A binder for this site on the NUMOD4 motif-containing HNH endonuclease from Mycobacteriaceae faces a patchwork. Prolines, valines and aromatic rings offer greasy surface, but they sit among charged side chains and exposed backbone that need polar partners once water is pushed aside.

The target: MPNATAQESWRPIPGFEGFYDVSDQGRIRTVSRMVPTNGGQRRVAERIRTLDTNKAGYKIITLSKGGVRSVKSVHPLVLEAFVGPRPPGMEACHWDGDKGNNALSNLRWDTKRANEQDAVRVGARKLFADQAECPQGHERSEANTYRNPNTGAQMCRECSRIASRAWKAKHHPAREP

The starting binder, 78 residues with two helices joined by a loop: MTIKEAKEYIKYFKAFIKRRKEILKNLEEYKEFYKEQGEKGFDGLEYWLNQYESTKNAIKRKEALLKLFKEILKKLEK

The two are predicted to dock like this:
């Protein structure tokens, strides 16, 4: 089991509040709730959902609300939940070009042009600076890096802490970490 | 380090700097949008600031490396 719960932050998916949450590691979970059955209602427990991968390599998931099924790409949901709605003219982009790495630290809103010019590779090796730091400039030490075993996403723990502190400060301003 | 390797690093640093400067320009263009989202309860402005500062720092670091590798290439070509 990943130890993501120690540093993983969860937020409601906009438009699916009370049904699904998304994490800053690119995971999706069901929200515990009562659902109709033939004999009344039952509790559906919180559960981490398995993601699919489309032909282009993006992680996707089917979400249901009110009997309507919607196929969603995961990376925009992460940005929408943590950063805010997509700015006009922009799309969700991966800093390192790895479409399977949907950690918030690897995502940004940017133009299609900026997204299409991802990486220029140097010969047989990556430069030490790109290997040593997350896109936000935090060290890629083993202590600061978590890899989600379900999606393979590599995530910067410090970026996750920043997102979590911002959430807590907004909703629990009297608390100190 | 060979001349070819030094030239490959220089090419990479130049491309990295160009790409990050474009990203920085887009971040600056959309700053007010993210401020508005922060007023609506999202963490957009704090995330924007972290992205902006980190991008500036990454450009600065790669510019220093570019200057260094240009000096290395000059010495190798002597």
């Amino acid at each position: 089991m990943p130890n993501a719960t120690a540093q993983e932050s969860w937020r409601p998916i906009p438009g699916f509040e009370g049904f699904y949450d998304v994490s800053d590691q690119g995971r999706i979970r069901t929200v515990s709730r009562m659902v109709p059955t033939n004999g009344g209602q039952r509790r559906v427990a919180e559960r981490i959902r398995t993601l699919d991968t489309n032909k282009a390599g993006y992680k996707i998931i089917t979400l249901s609300k009110g009997g309507v099924r919607s196929v969603k790409s995961v990376h925009p949901l992460v940005l929408e939940a943590f950063v805010g709605p997509r700015p006009p003219g922009m799309e969700a982009c991966h800093w390192d070009g790895d479409k399977g790495n949907n950690a918030l630290s690897n995502l940004r809103w940017d133009t299609k042009r900026a997204n299409e010019q991802d990486a220029v590779r140097v010969g047989a090796r990556k430069l030490f600076a790109d290997q040593a730091e997350c896109p936000q400039g935090h060290e890629r030490s083993e202590a600061n890096t978590y890899r989600n075993p379900n999606t393979g996403a590599q995530m910067c723990r410090e970026c996750s802490r920043i997102a979590s502190r911002a959430w807590k400060a907004k909703h629990h301003p009297a608390r100190e970490p | 380090m060979t001349i070819k390797e030094a030239k490959e690093y220089i090419k990479y640093f130049k491309a990295f700097i160009k790409r990050r400067k474009e990203i920085l320009k887009n971040l600056e263009e959309y700053k007010e949008f993210y401020k508005e989202q922060g007023e609506k309860g999202f963490d957009g402005l704090e995330y924007w600031l972290n992205q902006y500062e980190s991008t500036k720092n990454a450009i600065k670091r790669k510019e220093a490396l570019l200057k260094l590798f240009k000096e290395i290439l000059k010495k190798l070509e002597k």

Every structure and every effect on binding here is computed by a prediction model, not measured. Each design swaps binder residues in the parent, the best design so far.

## Design 1: along the first helix

The swaps are arginine 19 to valine, asparagine 26 to aspartate, tyrosine 30 to arginine and tyrosine 34 to glutamate. In the parent, these residues respectively pair with target Asp118, hydrogen-bond to its Asp110 and Thr111, cover its Pro87 and Met90, and meet its Val83, Pro87 and Trp109.

The result is a large predicted loss, with no reliable placement of the binder. Putting charges against greasy surface and an acid beside an acid could both contribute.

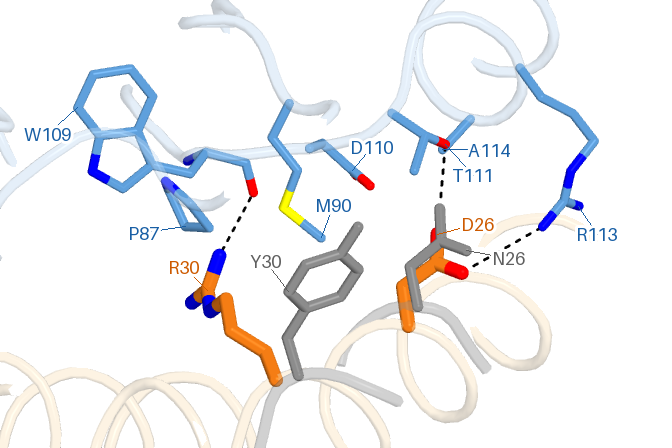
Asparagine 26 to aspartate and tyrosine 30 to arginine near target Pro87, Met90 and Asp110, with old side chains gray, new ones orange and target residues blue. Each close-up shows one of several predicted models, with close polar atoms joined by dashes; a bond that most other predictions lack is treated as absent in the text.

## Design 2: two charges, two rings

Arginine 19 to aspartate and lysine 62 to glutamate reverse charges that pair with target Asp118 and Asp130. Phenylalanine 33 to leucine and phenylalanine 42 to leucine replace rings lying against target Pro87 and Pro88, and Val83 through Pro85, respectively.

This scores far below the parent, and the model cannot settle on a complex. Repulsion from the target's aspartates is plausible, though the smaller hydrophobic side chains may share the blame.

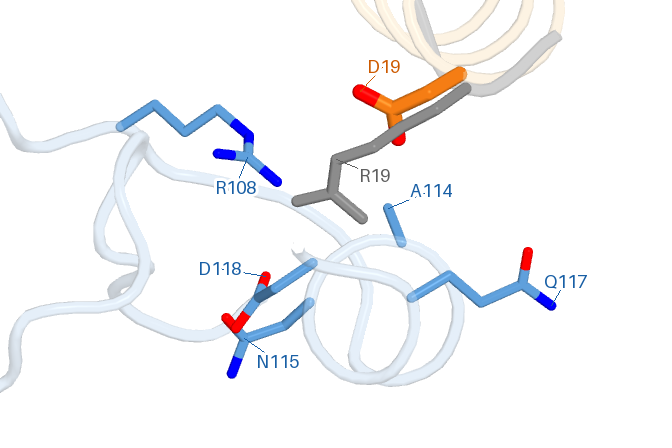
Arginine 19 to aspartate, overlaid on the parent's pose, near target Gln117 and Asp118.

## Design 3: position 12

Tyrosine 12 to leucine replaces a ring that touches target Val122 and Leu127 and hydrogen-bonds to Asp130.

The swap is predicted to be harmless, scoring about level, and the parent stays. Leucine keeps only the contact with target Leu127, which suggests that the tyrosine's hydrogen bond is dispensable.

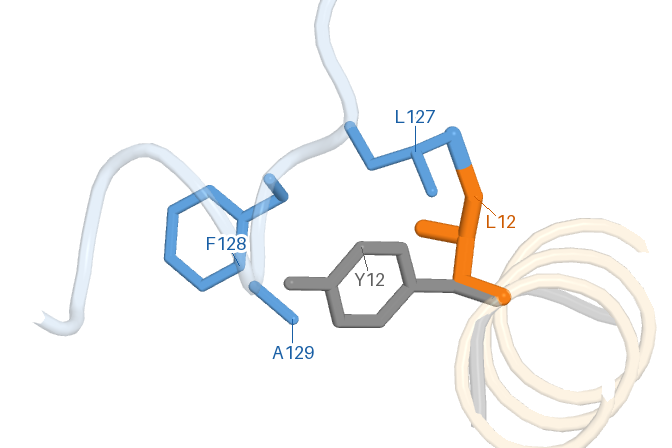
Tyrosine 12 to leucine near target Leu127 and Phe128, with the old binder overlaid on the new pose.

## Design 4: both helices and the loop

Tyrosine 12 to methionine comes with isoleucine 23 to glutamate, phenylalanine 42 to isoleucine and glutamine 51 to asparagine. The binder's Tyr12 and Phe42 have the contacts just described, while its Ile23 and Gln51 both lean on target Trp95. Gln51 also hydrogen-bonds to target Leu107 and Gln136.

The calculation strongly disfavors the set and gives no trustworthy pose. A new charge and a shorter amide may fit poorly around target Trp95, but neither is tested alone.

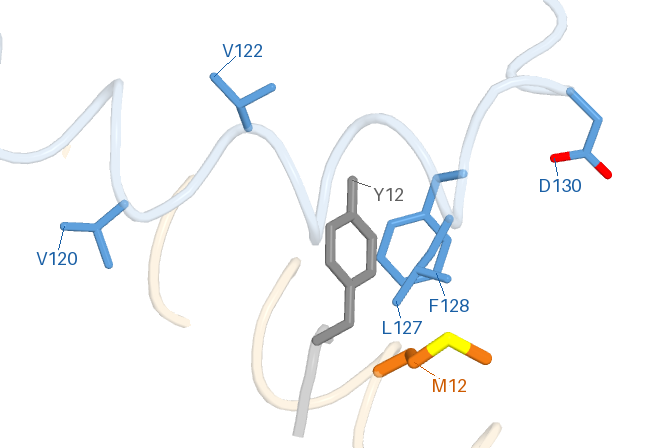
Tyrosine 12 to methionine near target Val122, Leu127 and Asp130.

## Design 5: position 33

Phenylalanine 33 to valine changes the side chain resting on target Pro87 and Pro88.

This is predicted to be harmful, and the binder's placement becomes uncertain. Proline stacks well against an aromatic face, which the short, branched valine probably cannot replace.

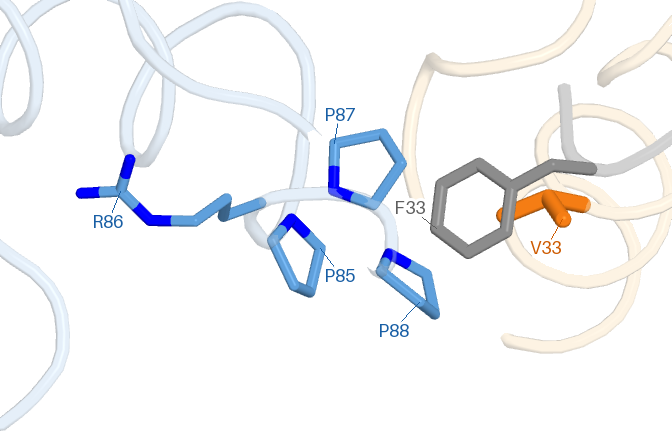
Phenylalanine 33 to valine near target Pro85, Pro87 and Pro88.

## Design 6: position 44

Glycine 44 to arginine adds a side chain where the binder's backbone hydrogen-bonds to that of target Val83.

The design scores below the parent, without a dependable pose. Such a close approach of two backbones likely leaves little room for a side chain.

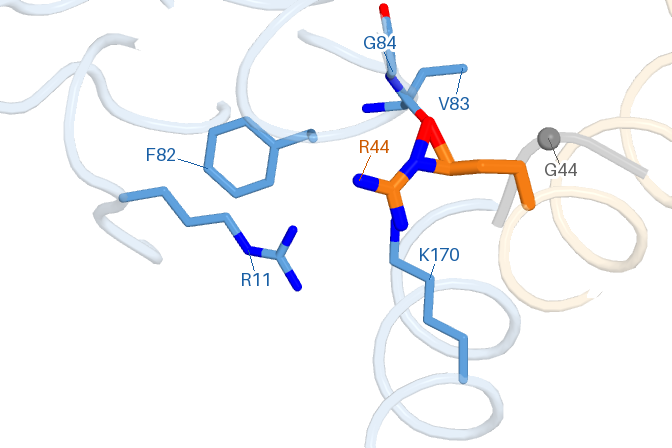
Glycine 44 to arginine near target Phe82, Val83 and Gly84.

## Design 7: across the binding face

The swaps are arginine 19 to phenylalanine, arginine 20 to glutamate, tyrosine 47 to aspartate and leucine 65 to glutamine. The old residues respectively meet target Asp118, Trp95, Val83 with Leu104, and Phe128.

A large predicted loss follows, with no convincing complex. Aspartate seems a poor substitute for a ring against valine and leucine, though any of the swaps could contribute.

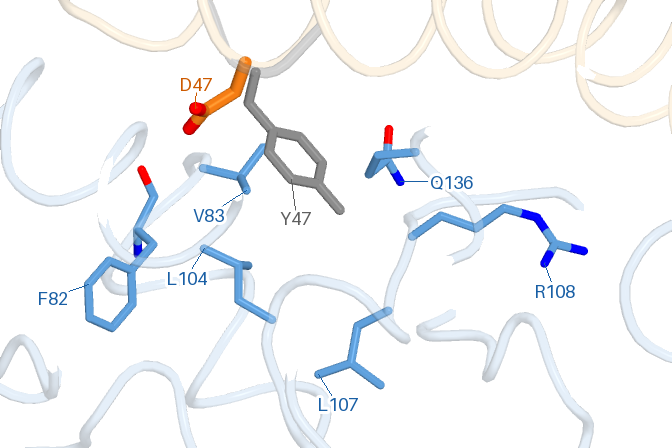
Tyrosine 47 to aspartate, overlaid on the parent's pose, near target Val83, Leu104 and Leu107.

## Design 8: position 43

Aspartate 43 to tyrosine replaces an acid that forms a salt bridge with target Arg11 and touches Ala166.

The swap is predicted to be helpful, and this design becomes the parent. The new ring nestles against target Arg11, Phe82 and Leu104, and its backbone hydrogen-bonds to that of Phe82. Next door, binder Phe42 picks up target Ala81 and Phe82. Covering this hydrophobic patch appears to be worth more than an exposed salt bridge, which must compete with water.

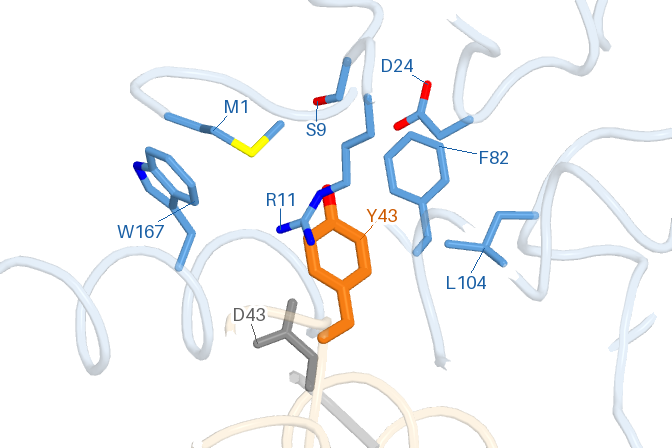
Aspartate 43 to tyrosine near target Arg11, Phe82 and Leu104.

## Design 9: positions 8, 45, 46 and 48

Glutamate 8 to methionine joins leucine 45 to alanine, glutamate 46 to glutamine and tryptophan 48 to glutamine. The glutamates only graze the target, the first at Ala124 and the second at Ile162 and Trp167. The other two have no lasting contact.

Together they give a predicted gain and a new parent. The binder shifts, and its Gln48 lies along target Arg108 and hydrogen-bonds to the backbone of Trp109. Binder Ala45 brushes target Phe82 and Val83, while Met8 and Gln46 find no stable partner. Trimming bulk may let the second helix seat better, but the credit belongs to the group.

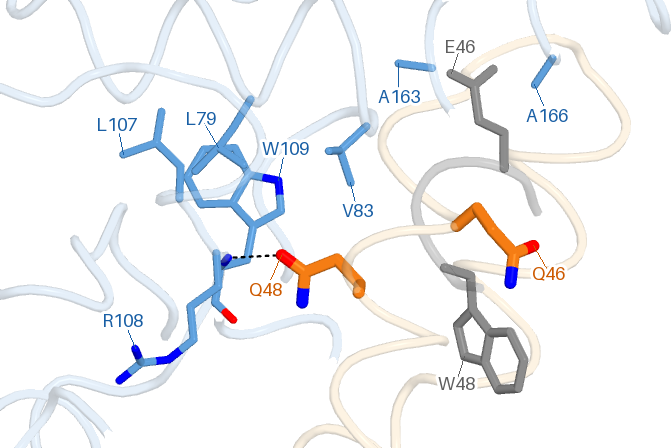
Tryptophan 48 to glutamine and glutamate 46 to glutamine, with target Arg108, Trp109 and Ala166.

## Design 10: glutamines and a tyrosine

The swaps are glutamine 37 to leucine, tyrosine 47 to asparagine, glutamine 48 to tyrosine and glutamine 51 to isoleucine. The glutamines respectively touch target Val83, bond to its Trp109 backbone and bond to its Trp95. The tyrosine spans target Leu104, Ser105, Gln136 and Cys159.

The design falls far below the parent in the calculation, and its pose is unresolved. Losing both the ring and the amides' hydrogen bonds is a reasonable explanation.

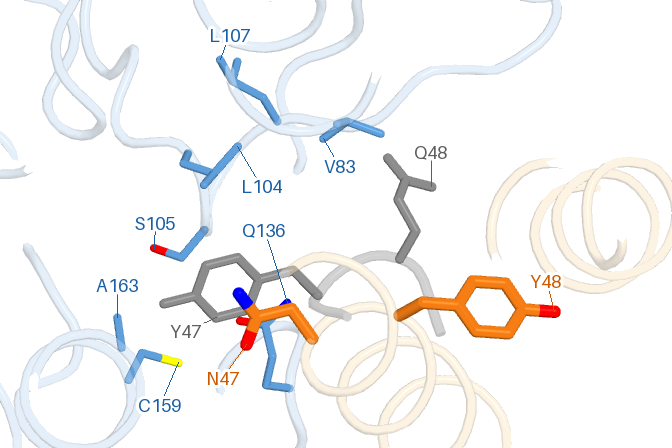
Tyrosine 47 to asparagine and glutamine 48 to tyrosine, overlaid on the parent's pose, near target Val83, Leu104 and Gln136.

## Design 11: positions 8, 33, 38 and 52

Methionine 8 to glutamate restores the starting residue, alongside phenylalanine 33 to tyrosine, glycine 38 to threonine and tyrosine 52 to isoleucine. The phenylalanine lies on target Pro85 and Pro87, the glycine skims His171, and the other two have no persistent contact.

The calculation favors this combination, which becomes the parent. Binder Tyr33 stays on target Pro87 and adds a hydrogen bond to the Pro85 backbone. Binder Glu8 meets target Val122 and bonds to the Gly123 backbone, while Thr38 and Ile52 make no regular contact. Either new bond could help, but neither is isolated.

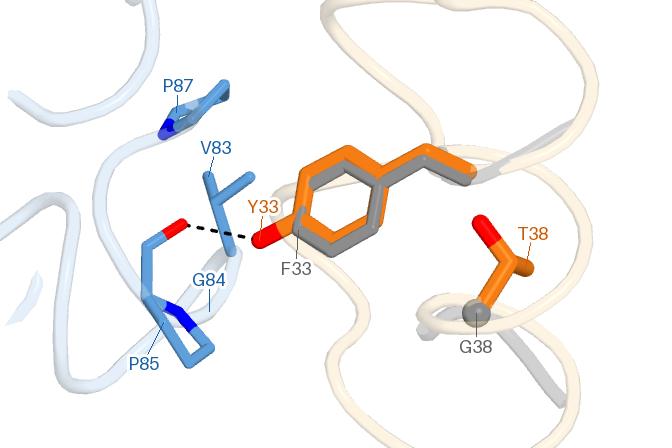
Phenylalanine 33 to tyrosine and glycine 38 to threonine near target Val83, Pro85 and Pro87.

## Design 12: the loop and both flanks

This design combines asparagine 26 to serine, phenylalanine 42 to lysine, glycine 44 to valine and lysine 62 to phenylalanine. The old residues respectively bond to target Asp110 and Thr111, cover its Arg11 and Ala81 through Val83, bond to its Phe82 backbone, and pair with its Asp130.

The predicted loss is large, leaving no credible pose. Crowding at binder position 44 would echo design 6, and lysine may be unwelcome beside target Arg11.

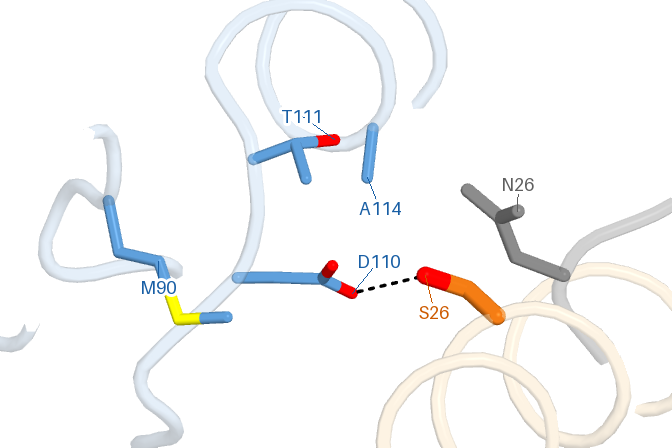
Asparagine 26 to serine near target Asp110 and Thr111.

## Design 13: polar replacements

The swaps are tyrosine 9 to glutamate, glutamine 37 to arginine, tyrosine 47 to asparagine and serine 54 to arginine. In order, the old residues contact target Val122, Val83, the patch around Leu104, and Pro135 with Gln136.

The set is predicted to be harmful. Binder Glu9 forms a salt bridge with target Arg125, and the new arginines bond to the backbone at target Val83 and Gln136. However, binder Asn47 hardly reaches the tyrosine's former partners, and Glu8 loses its contacts. The new polar links apparently do not repay those losses.

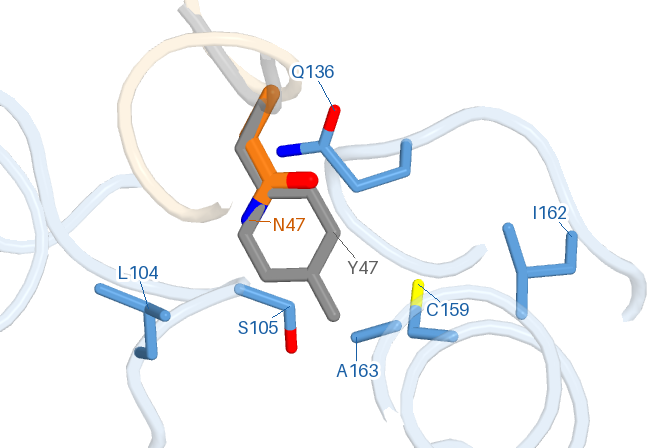
Tyrosine 47 to asparagine near target Leu104, Ser105, Gln136 and Cys159.

## Design 14: rings and arginines

Phenylalanine 16 to tryptophan and arginine 19 to leucine alter residues touching target Asp130 and Phe128. Tyrosine 43 to leucine replaces a ring that now bonds to target Asp24 and meets Phe82, Leu104, Ala163 and Ala166. Arginine 61 to aspartate reverses a charge paired with target Asp130 and Glu133.

This scores below the parent. Binder Leu43 touches only target Trp167, Trp16 grazes Pro135, Leu19 rests on Gln117 and Asp118, and Asp61 has no partner. The vacated patch and broken salt bridges are the likeliest costs.

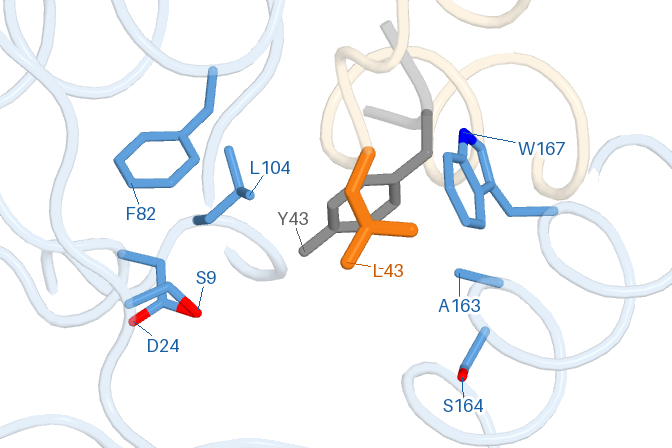
Tyrosine 43 to leucine near target Asp24, Phe82, Leu104 and Trp167.

## Design 15: the N-terminal end and the loop

Tyrosine 9 to valine, lysine 11 to tyrosine and tyrosine 12 to methionine change residues that collectively cover target Val120, Val122, Leu127 and Phe128. Glycine 41 to tyrosine enlarges a loop residue that just reaches target Arg11.

The calculation is indifferent, so the parent stays. In a shifted pose, binder Val9 finds target Phe128, while Tyr11 and Met12 contribute little contact. Binder Tyr41 meets target Trp167 and His171 and hydrogen-bonds to Arg11 and Arg175. New contacts at the loop may offset those lost along the helix.

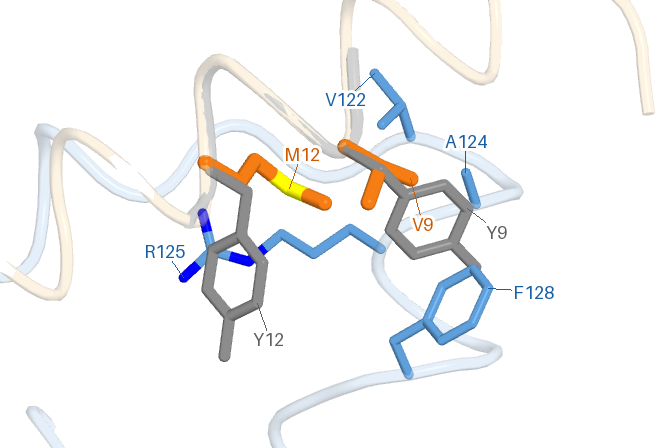
Tyrosine 12 to methionine and tyrosine 9 to valine near target Val122, Ala124 and Phe128, with the old binder overlaid on the new pose.

## Design 16: positions 12, 22, 26 and 42

The swaps are tyrosine 12 to methionine, glutamate 22 to lysine, asparagine 26 to glutamate and phenylalanine 42 to leucine. The old residues respectively meet the target around Leu127, at Arg113 and Ala114, at Asp110 and Thr111, and around Phe82.

The calculation heavily disfavors them. Binder Met12 keeps only target Leu127 and Leu42 only Val83, while Lys22 disengages and Glu26 loses the asparagine's hydrogen bonds. Placing like charges near target Arg113 and Asp110 may compound the reduced packing.

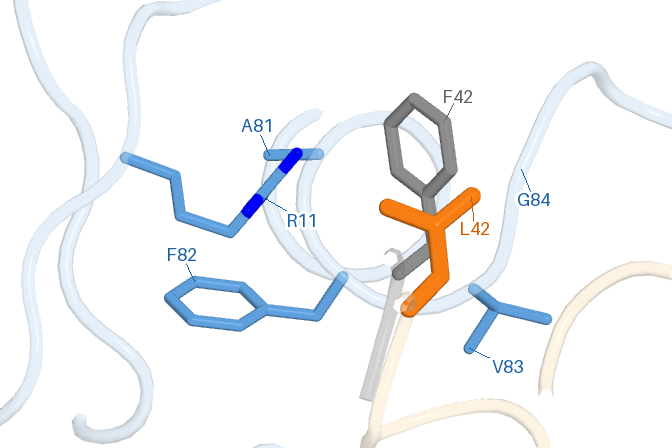
Phenylalanine 42 to leucine near target Arg11, Ala81, Phe82 and Val83.

## What the target wants

Design 11 is the best overall, scoring far above the start with a confidently predicted interface. It carries Tyr33, Thr38, Tyr43, Ala45, Gln46, Gln48 and Ile52 as its changes.

Its sequence: MTIKEAKEYIKYFKAFIKRRKEILKNLEEYKEYYKEQTEKGFYGAQYQLNQIESTKNAIKRKEALLKLFKEILKKLEK

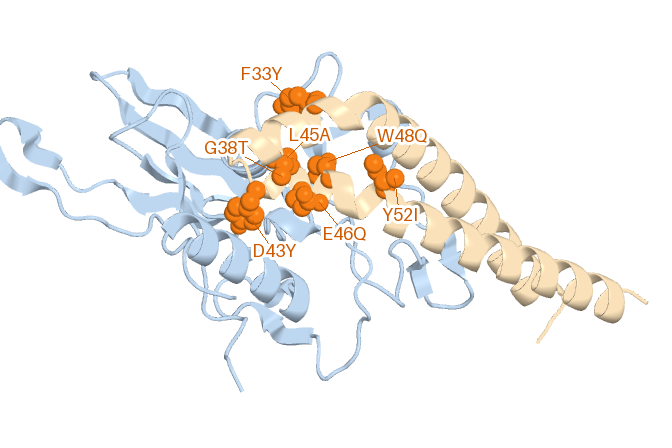
The final complex, with the target pale blue, the binder pale orange and side chains that differ from the start as orange spheres.

The predictions favor aromatic rings on the target's hydrophobic patches. Single swaps give the clearest evidence: tyrosine over aspartate at binder position 43, beside target Phe82 and Leu104, and phenylalanine over valine at 33, against the target's prolines, where tyrosine also fits. They likewise favor glycine over arginine at 44, where the backbones meet.

Grouped swaps, less decisively, support keeping binder Tyr30, Tyr34, Phe42 and Tyr47, with Ile23 and Gln51 against target Trp95. They also favor Asn26 beside target Asp110, and positive Arg61 and Lys62 facing target Asp130 and Glu133. Smaller residues at binder positions 45 and 48 accompany a predicted gain, while position 12 tolerates leucine.

The calculations argue against shrinking the central rings, crowding the glycine, putting charges on greasy patches and facing the target's charges with like ones.